# Side-chain choices in a nanobody against an AbiEii toxin

The target is the nucleotidyl transferase AbiEii toxin (type IV toxin-antitoxin system) from Anaerocolumna, possibly a single domain of it.

Target sequence: MAGIFGKMFDMRSKDEKQRDFEAYSKRIFPYGDSHKEKVSEILTALYPKTNIKYLRMYYILLKDEMTGEDAVDFEAAAKKLIKKSMIKVTPELNADLHALLLADFEIDENLNFPSIEEIHEMSKNLVNKE

Starting nanobody, numbered sequentially along the chain: QVQLQESGGGLVQAGGSLRLSCAASGTKIMYNSMGWYRQAPGKQREWVAGITVFGRTSYADFVKGRFTISRDNAKNTVFLQMNSLKPEDTAVYYCNRINRRRNKPLEPWGKGTQVTVSS

Backbone model:
């Protein structure tokens, strides 16, 4: 219930909050913790000197924008994420994340992601917009 | 205005080969899984082959071993190499992008290319 002259409070029950979190997690990582862990390993291998918490958050937000009924393409998602977060976002980083997202949307429960070399090869093509 | 233009069809004797092409404009296919479909008269359009963004291929059971899907992202083009053709392969062939997030073909469809295989 929203107060007319007060702050809006989150009126969801504990069970509703948990259910919403589980739906969000399933949307982003449909194959569970192993899926999230595999993506985190790849992100760490791609950018070992970048804070993984912030890099993963940026990745998750990009994926969220590109998922669902109101999904947008990568370029629109990256543009929308103004001041995305505590990492330096370069064109090269975005191209690597774009390539990883393209793989992520095609993965099945076996989690057979492309190698780091294959991701980099794809990202070169993404930077070269011919 | 995304446009897909299929070509390479024609009349061929059973056992023969054809190479189909699908040139895209108004979009870059490198971002999408791509598929070939076919429709014989009076039948529903059916999936034939697919290729993912990273090049993994898949085929319907009825064409396994005879057809090869490939893509050339620099030319914005998808191909279907069709060997050992049978009269049952007679159909109009279409390409399309696949929305993997919704697991369905995207609009629009092209006009297709007719493949006719004679006995």
């Amino acid at each position: 219930m929203a107060g007319i002259f007060g702050k809006m409070f989150d009126m969801r029950s504990k069970d509703e909050k948990q259910r919403d979190f589980e739906a969000y997690s399933k949307r982003i990582f449909p194959y569970g913790d192993s899926h999230k862990e595999k993506v985190s390993e790849i992100l760490t291998a791609l950018y070992p000197k970048t804070n993984i918490k912030y890099l993963r958050m940026y990745y998750i937000l990009l994926k969220d924008e590109m998922t669902g009924e109101d999904a947008v393409d990568f370029e629109a998602a990256a543009k929308k994420l103004i001041k995305k977060s505590m990492i330096k976002v370069t064109p090269e980083l975005n191209a690597d994340l774009h390539a990883l997202l393209l793989a992520d949307f095609e993965i099945d429960e076996n989690l057979n992601f492309p190698s780091i070399e294959e991701i980099h090869e794809m990202s070169k093509n993404l930077v070269n917009k011919e | 205005q995304v446009q897909l233009q299929e070509s390479g069809g024609g009349l061929v004797q059973a056992g023969g080969s054809l190479r189909l092409s699908c040139a895209a404009s108004g979009t870059k296919i490198m971002y999408n899984s791509m598929g070939w479909y076919r429709q014989a008269p009076g039948k529903q359009r059916e999936w034939v082959a697919g290729i993912t963004v990273f090049g993994r291929t898949s085929y319907a059971d009825f064409v396994k071993g005879r057809f090869t899907i490939s893509r050339d992202n620099a030319k914005n083009t998808v191909f279907l190499q069709m060997n050992s053709l049978k009269p049952e392969d007679t159909a109009v062939y279409y390409c399309n992008r696949i929305n993997r997030r919704r697991n369905k073909p995207l609009e629009p469809w092209g006009k297709g290319t007719q493949v006719t295989v004679s006995s």

Every structure and outcome here comes from computational prediction rather than from measurement.

## 1. F to D at position 54

Binder F54, in CDR2, packs against target A99, L102, A103, P114, E118 and M122. The predicted verdict on D here is a large loss. The variant cannot be placed on the target with confidence. A short, charged side chain is probably a poor substitute for an aromatic ring on this mostly hydrophobic patch. The starting design remains the baseline, the best design so far.

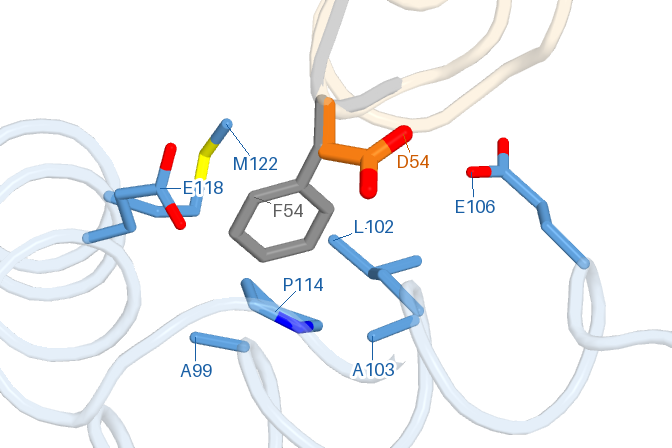
F to D at position 54, laid onto the earlier pose near target L102, A103, P114 and M122, with the old side chain gray, the new one orange and target residues blue. In every panel, a dashed line is a polar contact in that particular model; the description keeps to bonds found in a majority of the models.

## 2. M to I at position 30

Binder M30, in CDR1, rests against target N125. Under the substitution to I, predicted affinity goes up. I30 keeps that contact and adds target M122 and L126, so its compact, branched side chain seems to fit the hydrophobic face of this helix better. I30 joins the baseline.

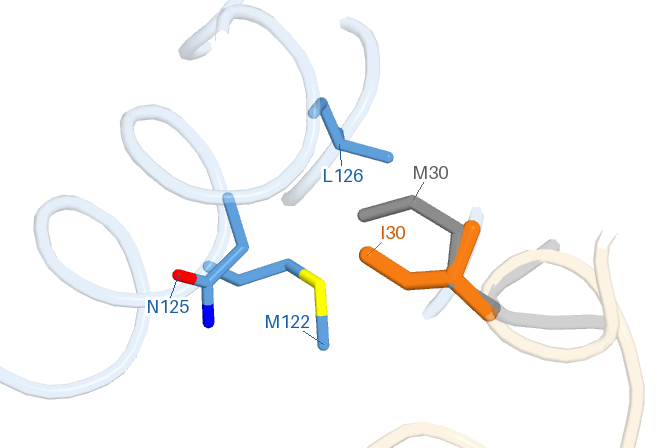
M to I at position 30, with target M122, N125 and L126.

## 3. K to I at position 28

Binder K28, in CDR1, hydrogen-bonds to the backbone of target K129 and forms a salt bridge with E130. Introduced into the baseline, I produces a loss in predicted binding. I28 makes no lasting contact, and a branched hydrocarbon may be ill suited to the target's polar tail. K28 stays.

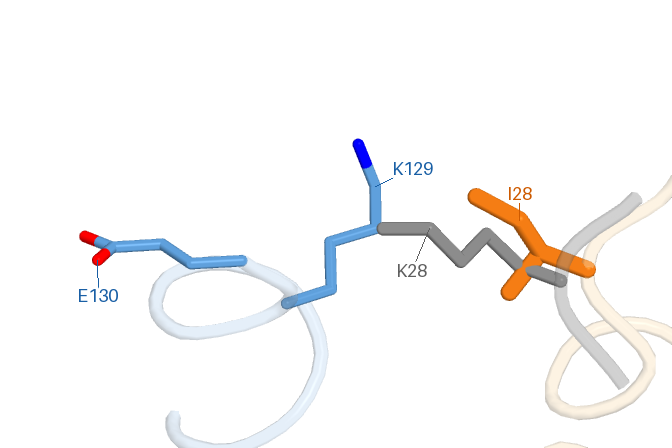
K to I at position 28, with target K129 and E130.

## 4. R to F at position 101

Binder R101, in CDR3, lies against target F105. With F in its place, the modelled complex seems far more loosely bound. No reliable pose emerges. Pairing aromatic rings may sound attractive, but the site perhaps needs arginine's flexibility or charge. R101 is kept.

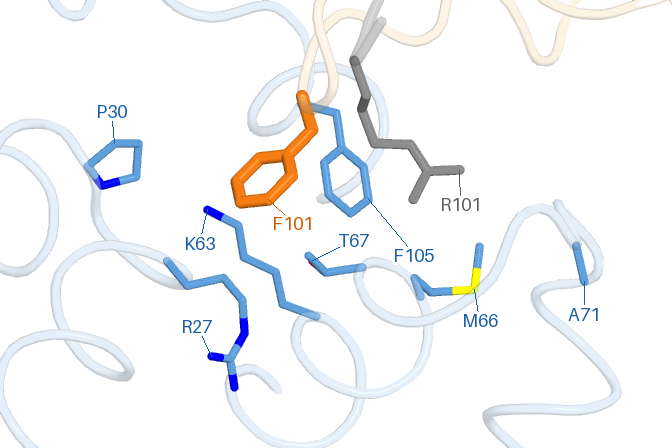
R to F at position 101, with target residues including K63, M66, T67 and F105.

## 5. F to K at position 54

Binder F54 covers the patch around target L102, A103 and M122. For K, the computed verdict is a large loss, and the binding pose becomes uncertain. Since both charges fare badly here, the likely requirement is hydrophobic bulk. The baseline keeps F54.

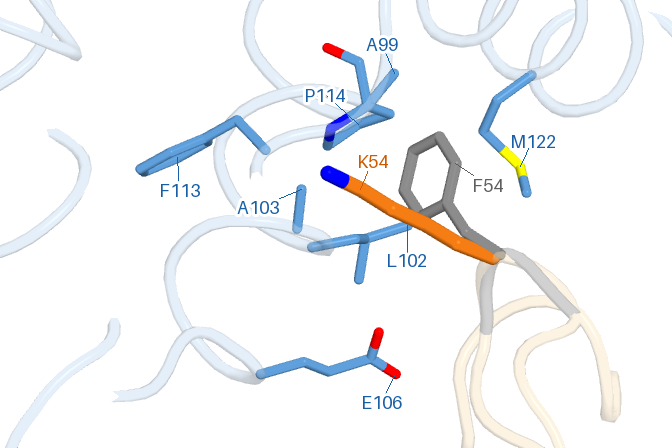
F to K at position 54, laid onto the earlier pose near target L102, A103, P114 and M122.

## 6. I to S at position 30

Binder I30 packs against target M122, N125 and L126. Under the substitution to S, predicted affinity goes down. The model finds no convincing pose. Serine is presumably too small and polar to cover the surface that isoleucine reaches, and I30 is retained.

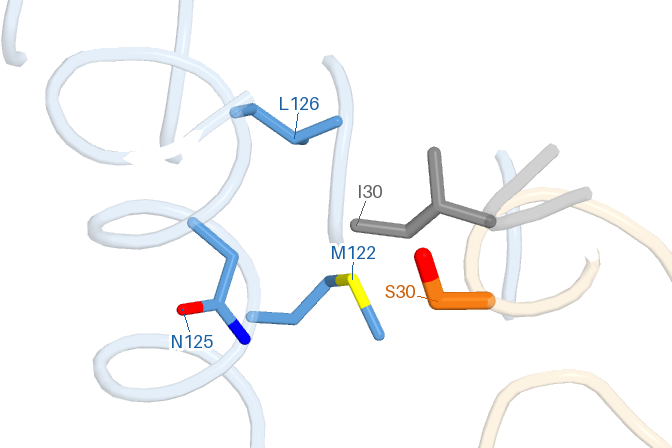
I to S at position 30, with target M122, N125 and L126.

## 7. S to L at position 33

Binder S33, in CDR1, hydrogen-bonds to target E106. Placed in the baseline, L produces a large loss in predicted binding. The variant has no dependable pose. Leucine removes the hydroxyl and adds bulk beside a carboxylate, and either could be responsible. S33 stays.

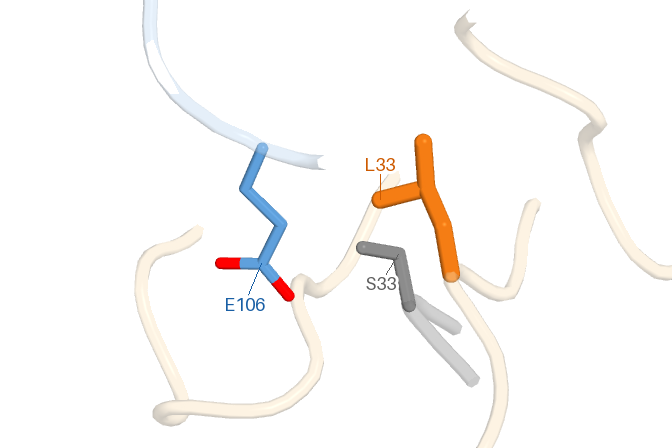
S to L at position 33, with target E106.

## 8. V to F at position 53

Binder V53, in CDR2, packs against target L102 and E106, and its backbone hydrogen-bonds to E106. With F, the modelled complex seems much more loosely bound. Its geometry is no longer clear. Both side chains are hydrophobic, so size is the likely problem: the ring may push the backbone away from target E106. V53 remains.

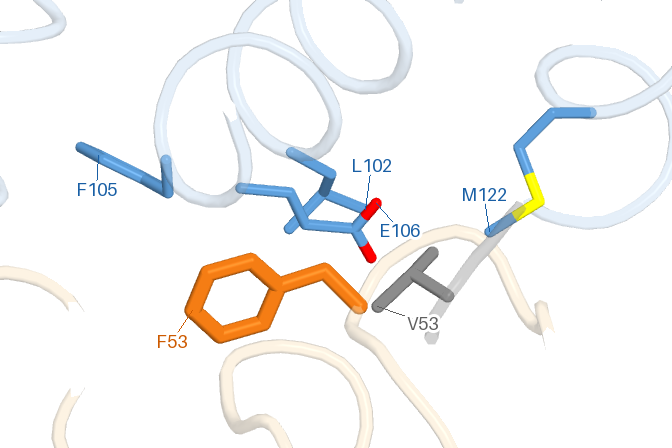
V to F at position 53, with target L102, F105, E106 and M122.

## 9. G to D at position 55

Binder G55, in CDR2, has no persistent contact with the target. The predicted verdict on D is a large loss, with no trustworthy pose. Contacts do not explain this. Glycine may allow a turn that positions binder V53 and F54, or the acidic target surface may repel the new charge. G55 is kept.

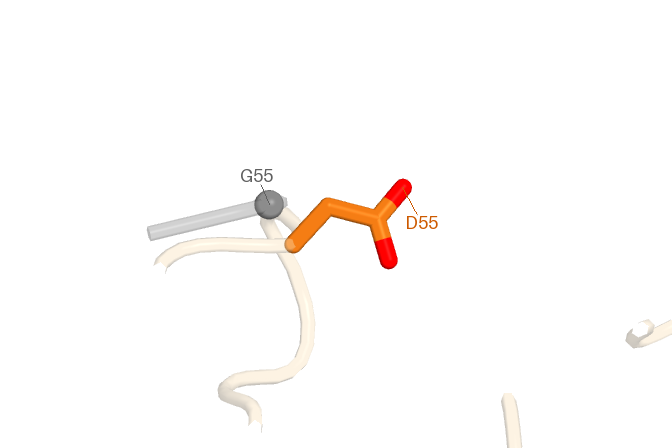
G to D at position 55, with no target residue close enough to be drawn.

## 10. R to Q at position 100

Binder R100, in CDR3, only grazes target F105 and E106. Under the substitution to Q, predicted affinity holds steady. Q100 brushes the same residues and target L102, suggesting that the positive charge contributes little in this baseline. R100 stays.

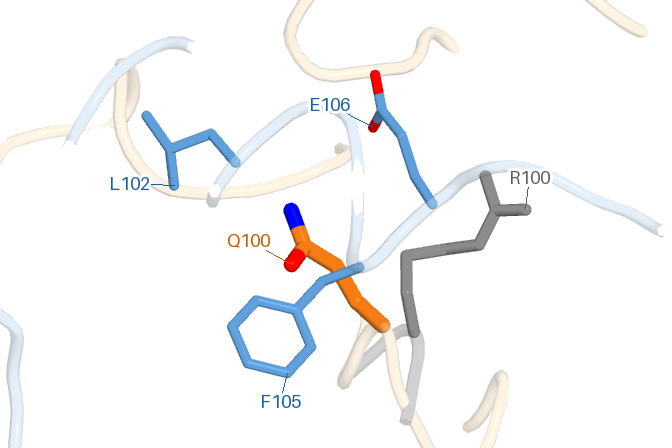
R to Q at position 100, with target L102, F105 and E106.

## 11. T to V at position 52

Binder T52, in CDR2, packs against target E106. Introduced into the baseline, V produces a loss in computed binding. V52 still meets E106, but CDR1 contacts shift: binder I30 loses target M122 and L126, while binder Y31 loses target H98 and gains K129. Replacing a hydroxyl with a methyl beside the carboxylate may alter how the whole nanobody sits. T52 is retained.

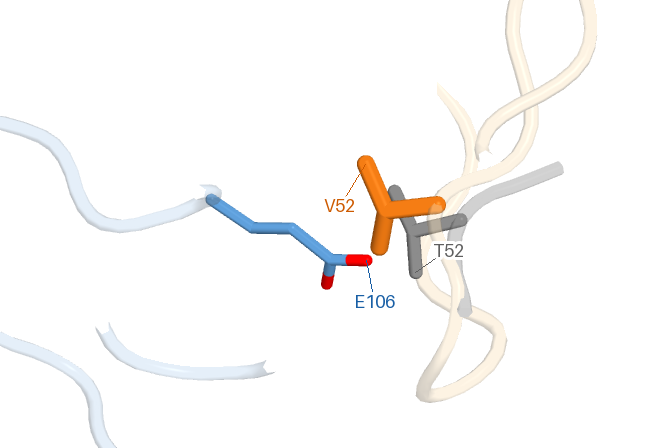
T to V at position 52, with target E106.

## 12. K to Q at position 28

Binder K28 engages the backbone of target K129 and the charge of E130. With Q, the modelled complex seems just as tightly bound. Q28 makes no lasting contact, so the salt bridge appears dispensable. The loss in step 3 therefore more likely reflects isoleucine's shape or hydrophobicity. The baseline is unchanged.

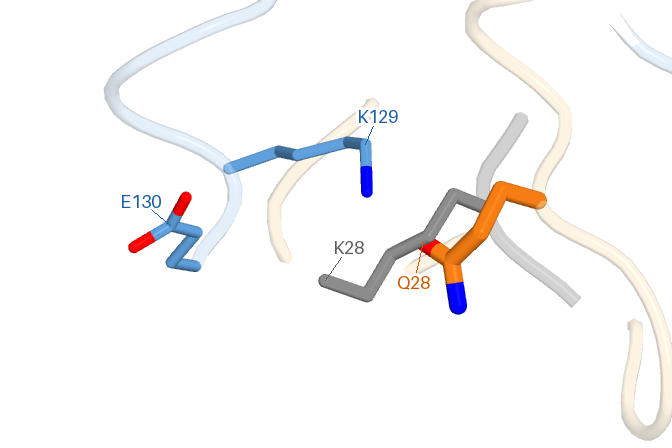
K to Q at position 28, with target K129 and E130.

## 13. R to N at position 100

Binder R100 makes glancing contact with target F105 and E106. For N, the predicted verdict is neutral. N100 just brushes F105. Meanwhile, target E106 loses its hydrogen bond to binder S33 and gains bonds to binder T52 and the F54 backbone, an exchange that may roughly balance. R100 remains.

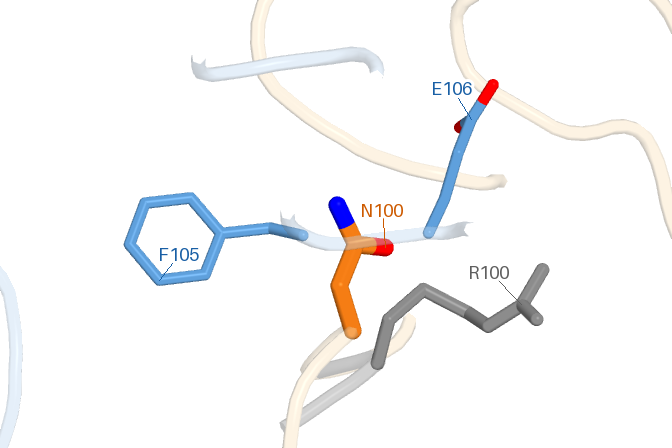
R to N at position 100, with target F105 and E106.

## 14. R to K at position 100

Binder R100 sits at the fringe of target F105 and E106. Under the substitution to K, expected affinity is about level. K100 touches the same residues just as lightly. The position seems to accept varied polar side chains, charged or not, and the baseline keeps R100.

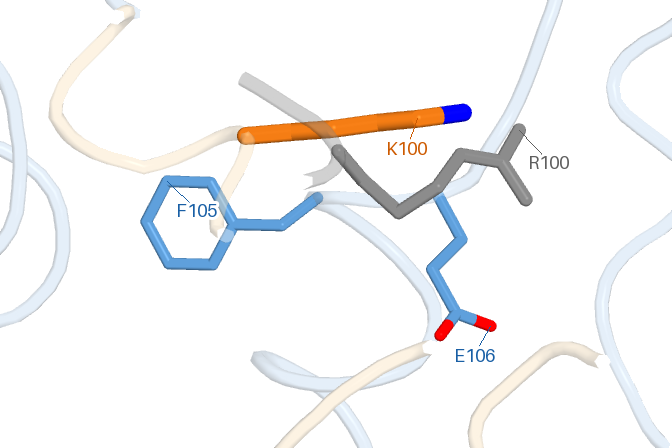
R to K at position 100, with target F105 and E106.

## 15. T to D at position 52

Binder T52 lies against target E106. Placed in the baseline, D produces a large loss in predicted binding. No pose can be assigned with confidence, and repulsion between neighbouring carboxylates is a plausible cause. Together with step 11, this suggests a preference for a polar but uncharged side chain. T52 stays.

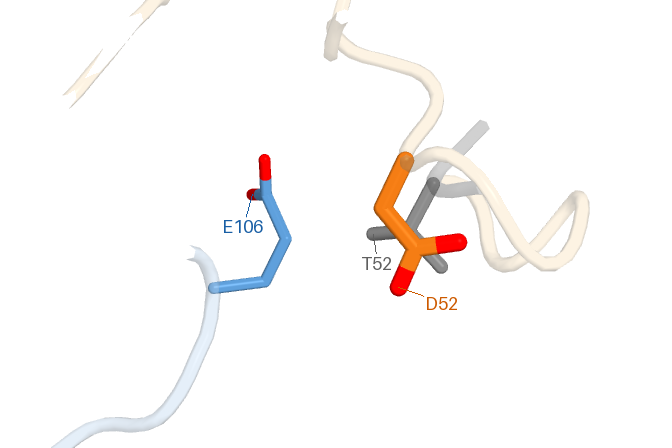
T to D at position 52, with target E106.

## 16. S to H at position 33

Binder S33 offers a hydrogen bond to target E106. With H, the modelled complex seems far more loosely bound and has no reliable pose. Histidine can donate a hydrogen bond, yet it fares as badly as leucine, which points to limited room. S33 is kept.

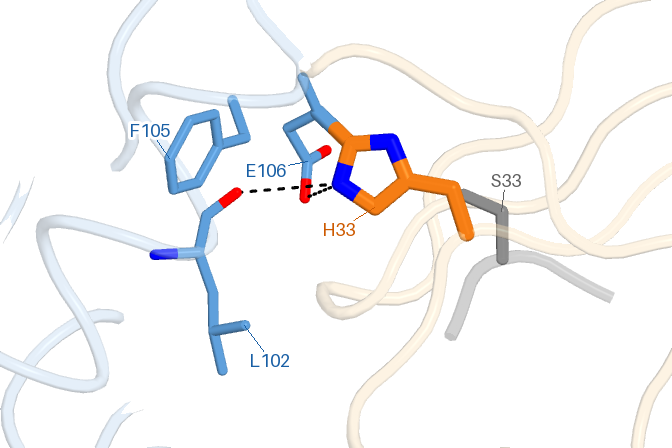
S to H at position 33, with target L102, F105 and E106.

## 17. K to R at position 28

Binder K28 bonds to the backbone of target K129 and pairs with E130. The predicted verdict on R is a gain. In place of those contacts, R28 hydrogen-bonds to the backbone of target N125, L126 and N128. Its guanidinium group probably caps the exposed carbonyls where the helix ends, a multidentate grip that the other residues tried cannot match. R28 joins the baseline.

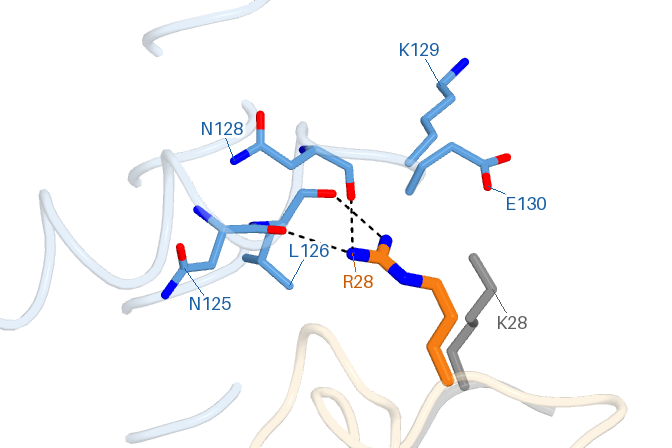
K to R at position 28, with target N125, L126, N128, K129 and E130.

## 18. N to G at position 99

Binder N99, in CDR3, has no persistent target contact. Under the substitution to G, predicted affinity goes up. G99 has none either, but binder R100 now hydrogen-bonds to the backbone of target M66. Binder F54 trades packing on target E118 for E106, while binder V53 stops packing on E106. The benefit looks indirect, perhaps because glycine lets CDR3 settle differently. G99 is carried forward.

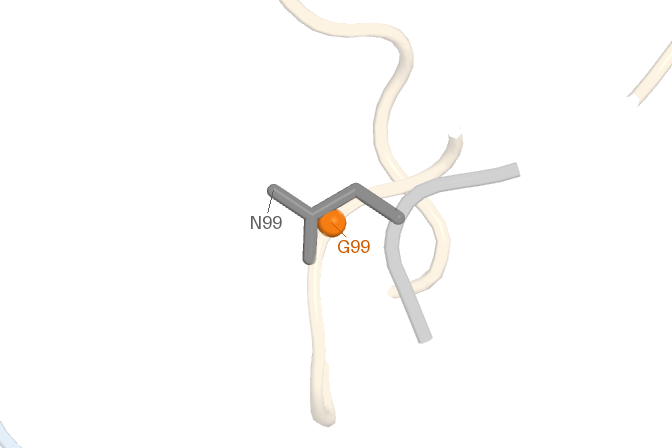
N to G at position 99, with no target residue close enough to be drawn.

## What this target asks of a binder

The best design combines K to R at position 28, M to I at position 30 and N to G at position 99. It is predicted to bind far better than the start, with a confidently modelled interface.

Final sequence: QVQLQESGGGLVQAGGSLRLSCAASGTRIIYNSMGWYRQAPGKQREWVAGITVFGRTSYADFVKGRFTISRDNAKNTVFLQMNSLKPEDTAVYYCNRIGRRRNKPLEPWGKGTQVTVSS

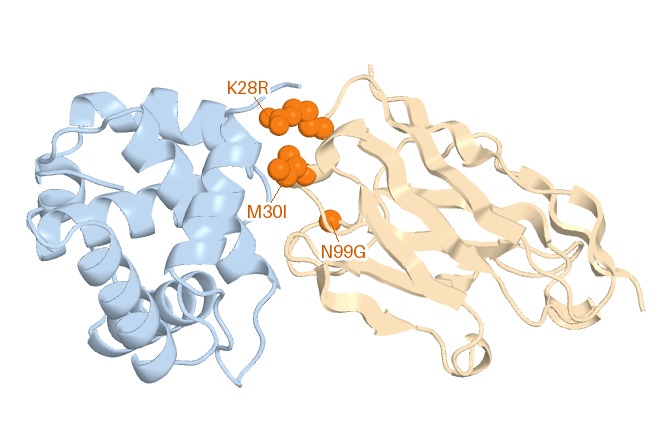
The whole final complex, with the target pale blue, the binder pale orange and the side chains that differ from the start as orange spheres.

The predictions favor hydrophobic coverage of the target's helices. Binder F54 supplies an aromatic ring against target L102, A103, P114 and M122, with compact V53 beside it. Binder I30 covers target M122, N125 and L126, while binder Y31, never varied, meets target H98 and L126.

They also favor small, uncharged partners around target E106, which in the final model hydrogen-bonds to binder T52 and to the backbone of binder V53 and F54. Serine is preferred at binder position 33, arginine at 28 for the end of the target's last helix, and glycine at 55 and 99, probably for loop shape. Position 100 tolerates several polar residues, though that was tested only before G99 was introduced.

The substitutions to avoid, by these predictions, are a charge at binder position 54, aspartate at 52 or 55, added bulk at 33 or 53, serine at 30, a branched hydrocarbon at 28 or 52, and phenylalanine in place of R101.